Substitutions in a nanobody designed against UPF0102 protein ENN18_05440

The target is the bacterial UPF0102 protein ENN18_05440: MDKILAGKKGEDLAIKFLKKAGYIILARNYRDSMGEVDIIAEEDGALVFIEVKSRGSLRYGDPKEAITAHKKRQLSRTALAFINKNGLFSQRARFDVVTIQFVGGQPQFELIKNAFDVSY

The starting nanobody, numbered sequentially like the target: QVQLQESGGGLEQPGGSLRLSCATSGVPLQFPTIGWYRQAPGKQRELVATFYLSSNIKYADFVEGRFTISRDNAKNTVYLQMNGLRPEDTAVYYCHAKELSFSEDPNEHYWGQGTQVTVSS

Predicted complex (target, then binder):
């Protein structure tokens, strides 16, 4: 189970789920000098930066705080650099989280829109 | 390789209409921007209309509601419907696409060869 959620397979499942939820995928495994973003997408006119988490990677019973302050800053800086680089200033932007957990061999997804605010 | 080919230019009278087409080919159409620029003699190239991603559109102020950008993703084509043409719209019109940049390198830009629009005075 944990192996299935690690790396590329977890992202493949998340992308399939996101497409069914109306997201248009722009990039996956995006990296630049500012950091990394698991998925960049467009949804309902917004530019969305998405982190994929398995349930097993969540910290000790605190799913709301699954993403550290350091990671939020990294994601925020990376998103702003991507927006500036690509001239996407007219778009609304947000950060979403997709969690994946297997229950009875079946993937269970949770989509958390606007999971956190920009952090410096 | 990405290629952009414009068509639909020509000579028109003031108040007339033209429809420009930009056919795209090559790699998939995931451009952060795709649209139209124009360049009149002795002037810098200027934005006319563009899509940002799938749905957001920007028009230059001088368009004043006379032009409409649209797209047909099944045909990989972007259009510019130009109504109420004026002599000052005389220019070469270029299709432009900016590819998403995933590195520190400059964005890849693609330009068509241009199509001449001439509006008599």
């Amino acid at each position: 189970m944990d192996k299935i959620l690690a790396g590329k397979k977890g992202e493949d499942l998340a992308i399939k789920f996101l497409k069914k939820a109306g997201y248009i995928i722009l990039a996956r495994n995006y990296r630049d000098s500012m950091g990394e973003v698991d998925i960049i997408a467009e949804e309902d006119g917004a530019l969305v930066f998405i982190e994929v988490k398995s349930r097993g990677s969540l910290r000790y019973g605190d799913p709301k705080e699954a993403i550290t302050a350091h990671k939020k800053r990294q994601l925020s800086r990376t998103a702003l650099a991507f927006i500036n680089k690509n001239g996407l200033f007219s778009q609304r932007a947000r950060f979403d989280v997709v969690t994946i957990q297997f229950v009875g061999g079946q993937p269970q997804f949770e989509l958390i829109k606007n999971a956190f605010d920009v952090s410096y | 390789q990405v290629q952009l080919q414009e068509s639909g230019g020509g000579l028109e009278q003031p108040g007339g209409s033209l429809r420009l087409s930009c056919a795209t080919s090559g790699v998939p159409l995931q451009f952060p921007t795709i649209g139209w620029y124009r360049q009149a003699p002795g002037k810098q190239r200027e934005l006319v209309a563009t899509f940002y991603l799938s749905s957001n559109i920007k028009y230059a102020d001088f368009v004043e509601g006379r032009f409409t950008i649209s797209r047909d993703n099944a045909k990989n084509t972007v259009y510019l419907q130009m109504n109420g043409l004026r002599p000052e719209d005389t220019a070469v019109y270029y299709c432009h696409a900016k590819e998403l940049s995933f590195s520190e390198d400059p964005n890849e830009h693609y330009w068509g060869q241009g199509t001449q629009v001439t509006v008599s005075s």

Every structure here is computed, and every verdict on binding comes from a predicted score for the interface, not from a measurement.

K98E+S101V is inferior by the score to its parent, the starting design. In the parent's CDR3, K98 hydrogen-bonds to the backbone of target N86, while S101 rests against target K85 and makes a backbone hydrogen bond to N86. Glutamate cannot donate a bond as lysine does, and branched valine may constrain the loop, but the mutant has no reliable pose to show which matters.

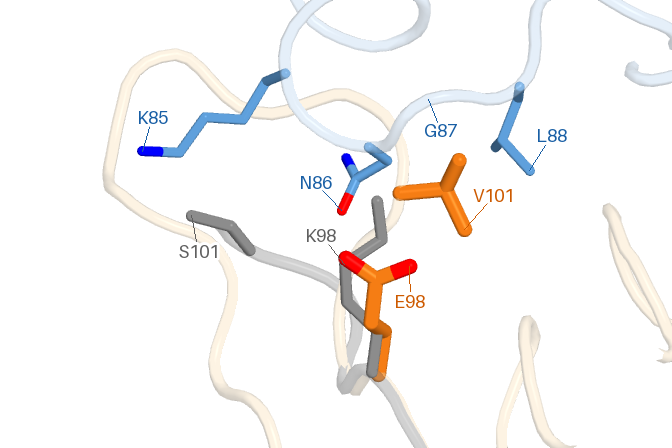
K98E+S101V laid onto the parent's pose near target K85 and N86, with old side chains gray, new ones orange and target residues blue. Dashes in these pictures mark polar contacts in a single prediction; a bond that most other predictions lack is treated as absent in the text.

L53W is computed to be unfavorable. The CDR2 leucine sits against target E42, L88 and Q91, and with tryptophan the model no longer places the binder with confidence. The rigid double ring is probably too bulky for this spot.

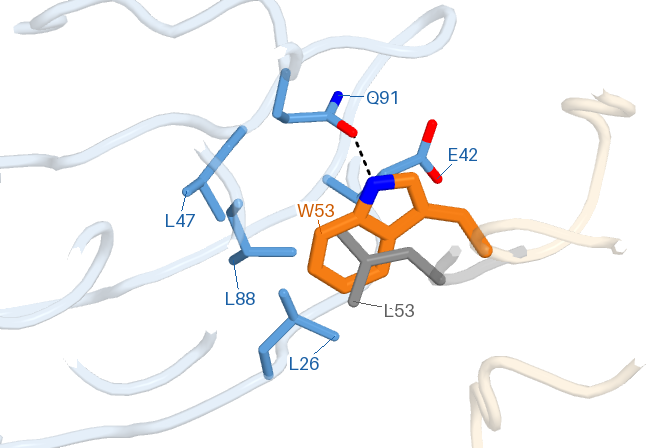
L53W with target L26, E42, L47, L88 and Q91.

With Y52D+F102P the modelled interface deteriorates sharply, leaving no trustworthy pose. Binder Y52 only grazes target G87, L88 and Q91, whereas F102 in CDR3 lies against target A27, Y30 and F82. Proline removes that aromatic packing and restricts the backbone, making it the likelier culprit, though the new charge at 52 may also cost something.

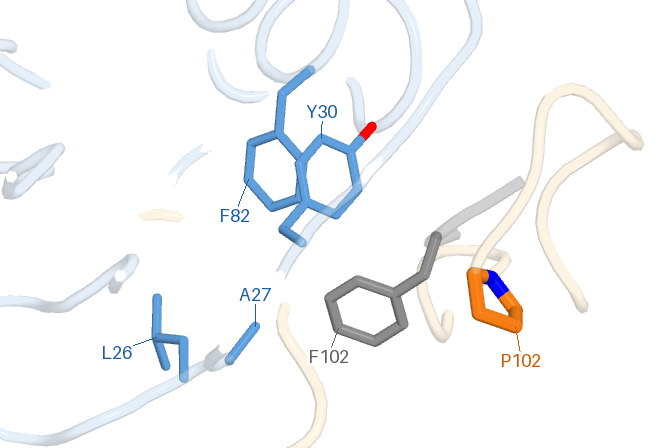
F102P laid onto the parent's pose beside target L26, A27, Y30 and F82.

L100M+S101N scores level with the parent, which is retained. Binder position 100 trades packing on target N86 for packing on the hydrophobic L26 and F82. N101 keeps both of serine's contacts, as is reasonable when the hydrogen bond comes from the backbone.

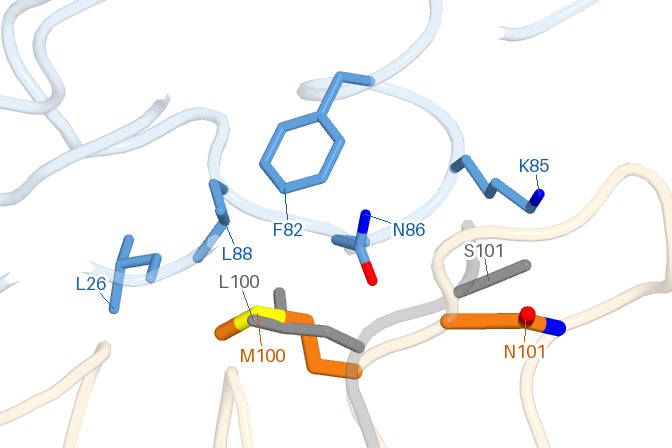
L100M+S101N with target L26, F82, K85, N86 and L88.

S54D is computed to be strongly unfavorable. In the parent, this CDR2 serine hydrogen-bonds to target E42 through both backbone and side chain. Aspartate would replace a donor with a negative charge next to another negative charge, a plausible reason why no dependable pose emerges.

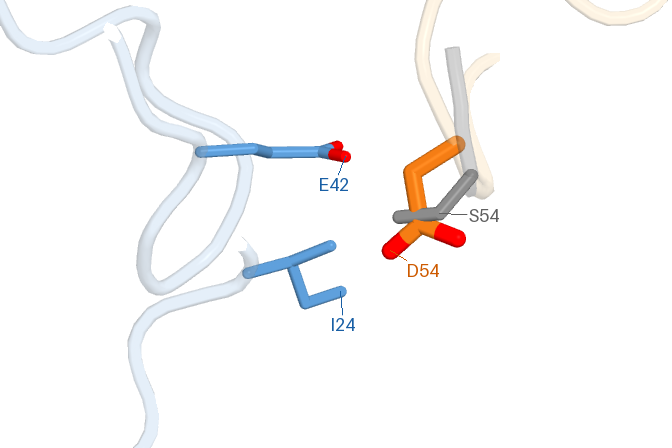
S54D laid onto the parent's pose near target I24 and E42.

S54R+L100T is inferior by the score, and its placement is uncertain. Arginine might seem a natural partner for target E42, but it may be too long to reproduce serine's close hydrogen bonds. Threonine also shrinks the nonpolar surface that binder L100 offers target N86, so either substitution could be responsible.

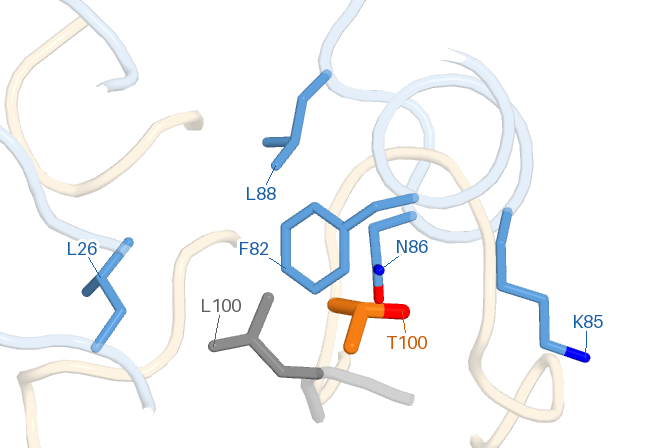
L100T laid onto the parent's pose among target L26, F82, K85, N86 and L88.

L100F makes no appreciable difference to the score and is not kept. Like methionine, phenylalanine reaches target L26 and F82 in place of N86, and binder K98 now packs against N86. The position seems to accept several sizeable hydrophobic side chains without preferring one.

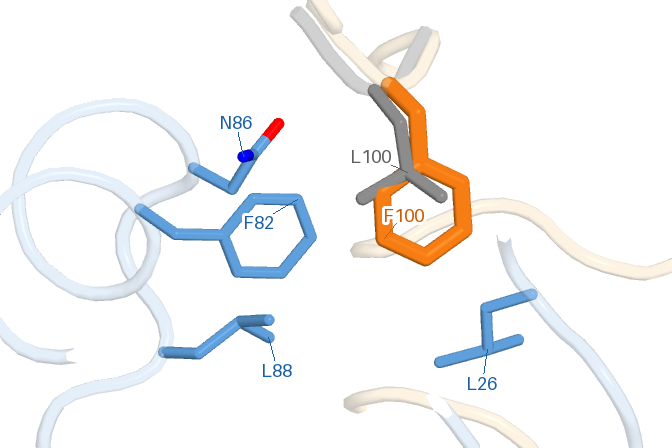
L100F with target L26, F82, N86 and L88.

With P32L the modelled interface improves, and this mutant becomes the parent. The CDR1 proline only brushes target N86 and L88, and the leucine has no persistent target contact. The differences lie elsewhere: binder Q30 gains packing on target I24 and binder Y52 on L88, while binder L53 loses Q91. Removing proline's backbone restraint may let the loops settle differently.

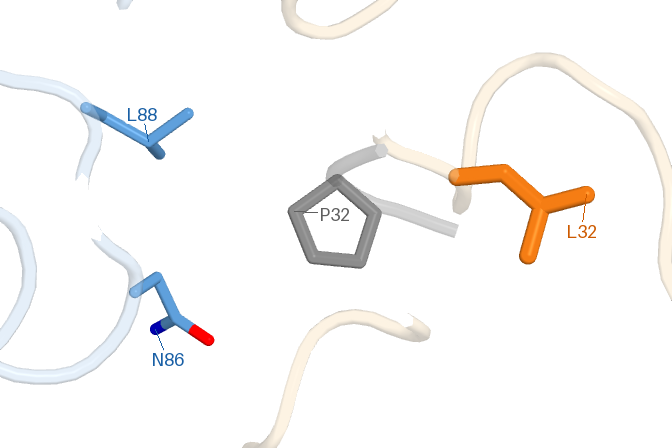
P32L near target N86 and L88.

Y52I+S54N is superior by the score, and both substitutions are carried forward. Binder position 52 shifts its packing from target L88 to Q91. N54 preserves both hydrogen bonds to target E42 and adds packing on I24; unlike the similarly shaped aspartate, it is neutral and can donate. New hydrogen bonds also run from binder Q30 to the target I25 backbone, from the binder S55 backbone to E42, and from binder N56 to the target G45 backbone. CDR2 appears better seated, though neither substitution can be credited alone.

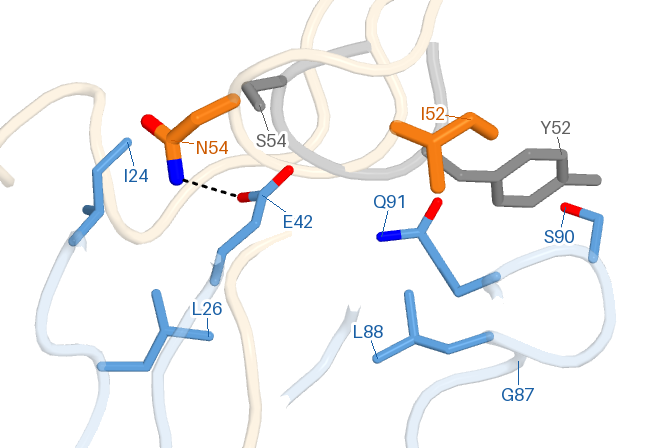
Y52I+S54N with target I24, E42, L88 and Q91.

L53N+L100Y is computed to be highly unfavorable and yields no convincing pose. In this parent, binder L53 contacts target E42 and L88, and binder L100 contacts L26 and N86. Both replacements bring polar groups toward target leucines. Since phenylalanine was tolerated at 100 in an earlier parent, suspicion falls on the loss of L53, but tyrosine's hydroxyl could also be at fault.

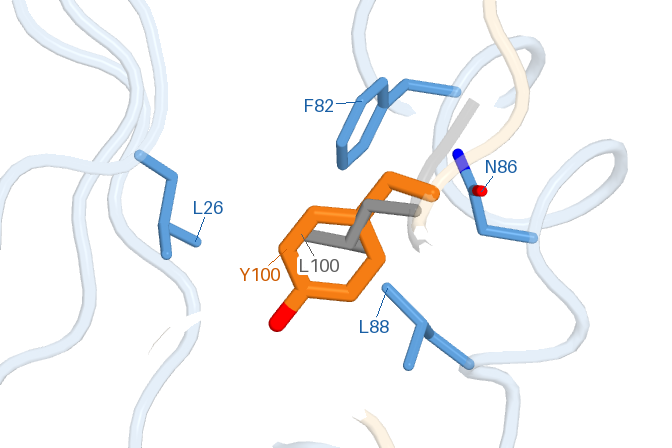
L100Y laid onto the parent's pose beside target L26, F82, N86 and L88.

F102Y leaves the score essentially unchanged, so phenylalanine stays. Tyrosine keeps the packing on target A27, Y30 and F82, and replaces packing on L26 with a hydrogen bond to its backbone. The ring seems to be what counts, and the new bond may only repay the cost of taking a hydroxyl out of water.

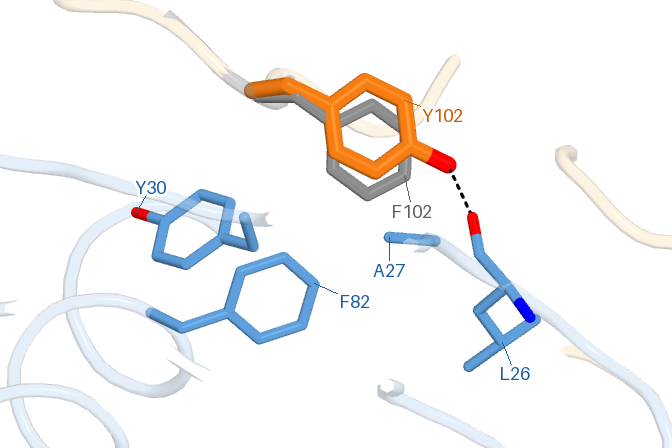
F102Y with target L26, A27, Y30 and F82.

Q30R+F31V is computed to be favorable and becomes the new parent. Yet both CDR1 positions lose contacts. Binder Q30 packed on target I24 and bonded to the I25 backbone, whereas R30 merely skims L26; binder F31 packed on L26, whereas V31 makes no lasting contact. Binder K98 also loses its bond to the N86 backbone, and F102 its packing on L26. In exchange, binder L32 settles against target N86 and L88, and S101 against K85. This repacking may help, but the contacts do not clearly explain the gain.

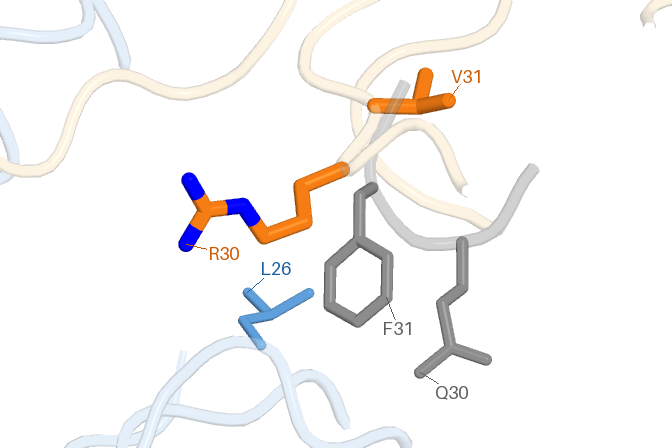
Q30R+F31V near target L26, with the old binder laid onto the new pose.

The modelled interface deteriorates badly with I52L+E104G, and the pose becomes unreliable. In this parent, binder I52 is only lightly in touch with target E42, L88 and Q91, and binder E104 with K85, so direct contacts do not account for the loss. Glycine may loosen CDR3 while removing a negative charge near K85, or leucine may support CDR2 differently.

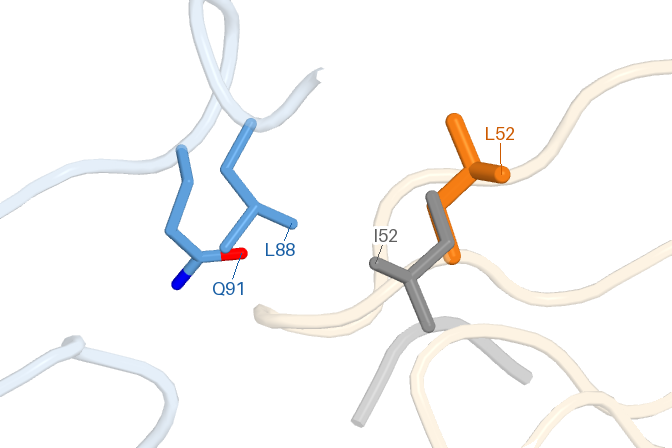
I52L with target L88 and Q91.

S55N+S103W is far inferior by the score, with no credible placement. Binder S55 bonds to target E42 through both backbone and side chain, and the backbone of binder S103 bonds to target K85. Larger side chains could push either loop out of hydrogen-bonding position, although the pair does not reveal which suffers.

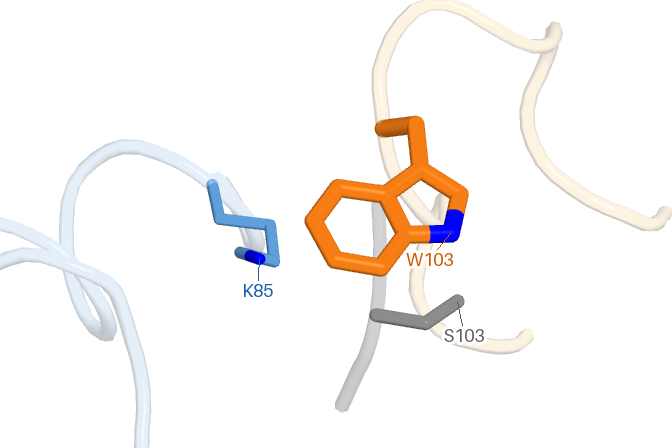
S103W laid onto the parent's pose near target K85.

N56L+S103P is computed to be very unfavorable. Binder N56 hydrogen-bonds to the target G45 backbone and to Q91, while leucine, with no polar side-chain atoms, only packs on Q91. P103 gives up the backbone bond to target K85 and lies against target Y30 and D32, and binder N107 loses its bond to N86. The new packing apparently cannot make up for the polar contacts lost from two loops.

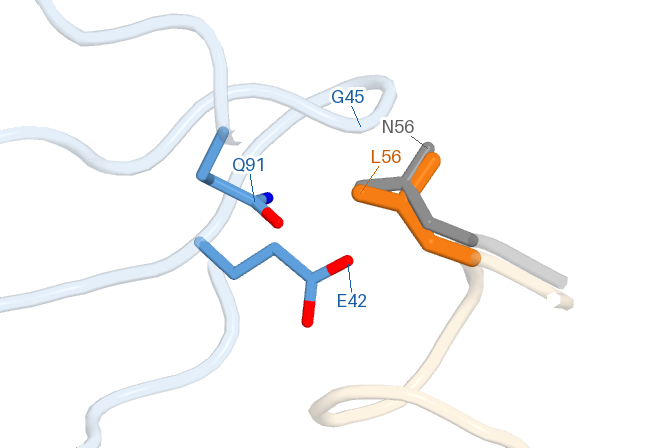
N56L with target E42, G45 and Q91.

With S55R+N56G the modelled interface deteriorates. Binder R55 keeps the backbone bond to target E42, but its side chain only packs there, so the opposite charge does not replace serine's hydrogen bond. G56 loses the bonds to target G45 and Q91 and just brushes E42. Both substitutions thin the polar network around CDR2, which probably explains the decline.

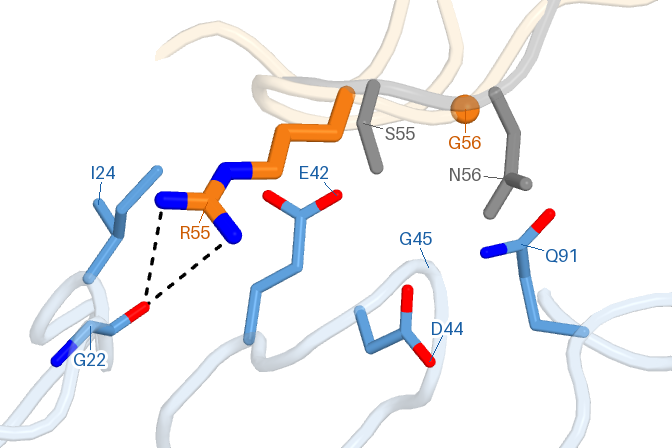
S55R+N56G with target E42, G45 and Q91.

L32M+L53R is markedly inferior by the score and cannot be positioned confidently. Binder L32 packs on target N86 and L88, and binder L53 on L26, E42 and L88. Although E42 is near, arginine would put a charge between two target leucines, which seems more disruptive than the mild change to methionine. The two effects are not separated, however.

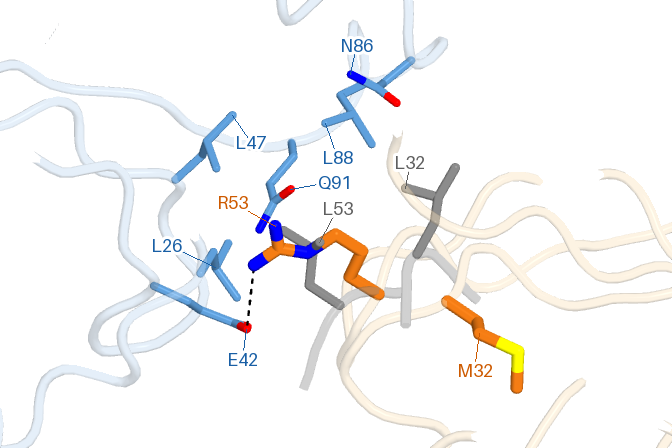
L32M+L53R with target L26, E42, N86 and L88.

The best design overall carries Q30R+F31V+P32L+Y52I+S54N. It is far superior to the start by the score, and its predicted interface is moderately confident.

Its sequence is: QVQLQESGGGLEQPGGSLRLSCATSGVPLRVLTIGWYRQAPGKQRELVATFILNSNIKYADFVEGRFTISRDNAKNTVYLQMNGLRPEDTAVYYCHAKELSFSEDPNEHYWGQGTQVTVSS

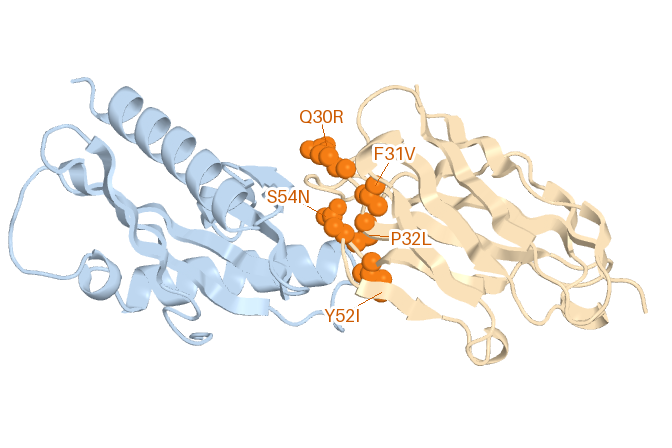
The final complex, with the target pale blue, the binder pale orange and side chains that differ from the start as orange spheres.

The predictions favor a binder that meets this target with compact, neutral hydrogen-bond donors in CDR2. Binder N54 and S55 engage target E42, and N56 reaches the G45 backbone and Q91. Beside them, leucine at binder 53 covers target L26 and L88, and leucine at binder 32 lies against N86 and L88. Valine at 31, arginine at 30 and isoleucine at 52 belong to favorable pairs, but end up with little direct contact.

In CDR3, the predictions favor phenylalanine or tyrosine at 102 against target A27, Y30 and F82, and accept leucine, methionine or phenylalanine at 100. Binder S101, S103 and N107 supply hydrogen bonds to target K85 and N86, the first two through the backbone, so the loop's shape is probably worth preserving.

The clearest things to avoid are a negative charge at binder 54 and tryptophan at 53. On the weaker evidence of paired substitutions, the predictions also disfavor polar or charged residues at 53, arginine at 54 or 55, loss of the asparagine at 56, and proline, glycine or tryptophan where they were tried at 102 to 104.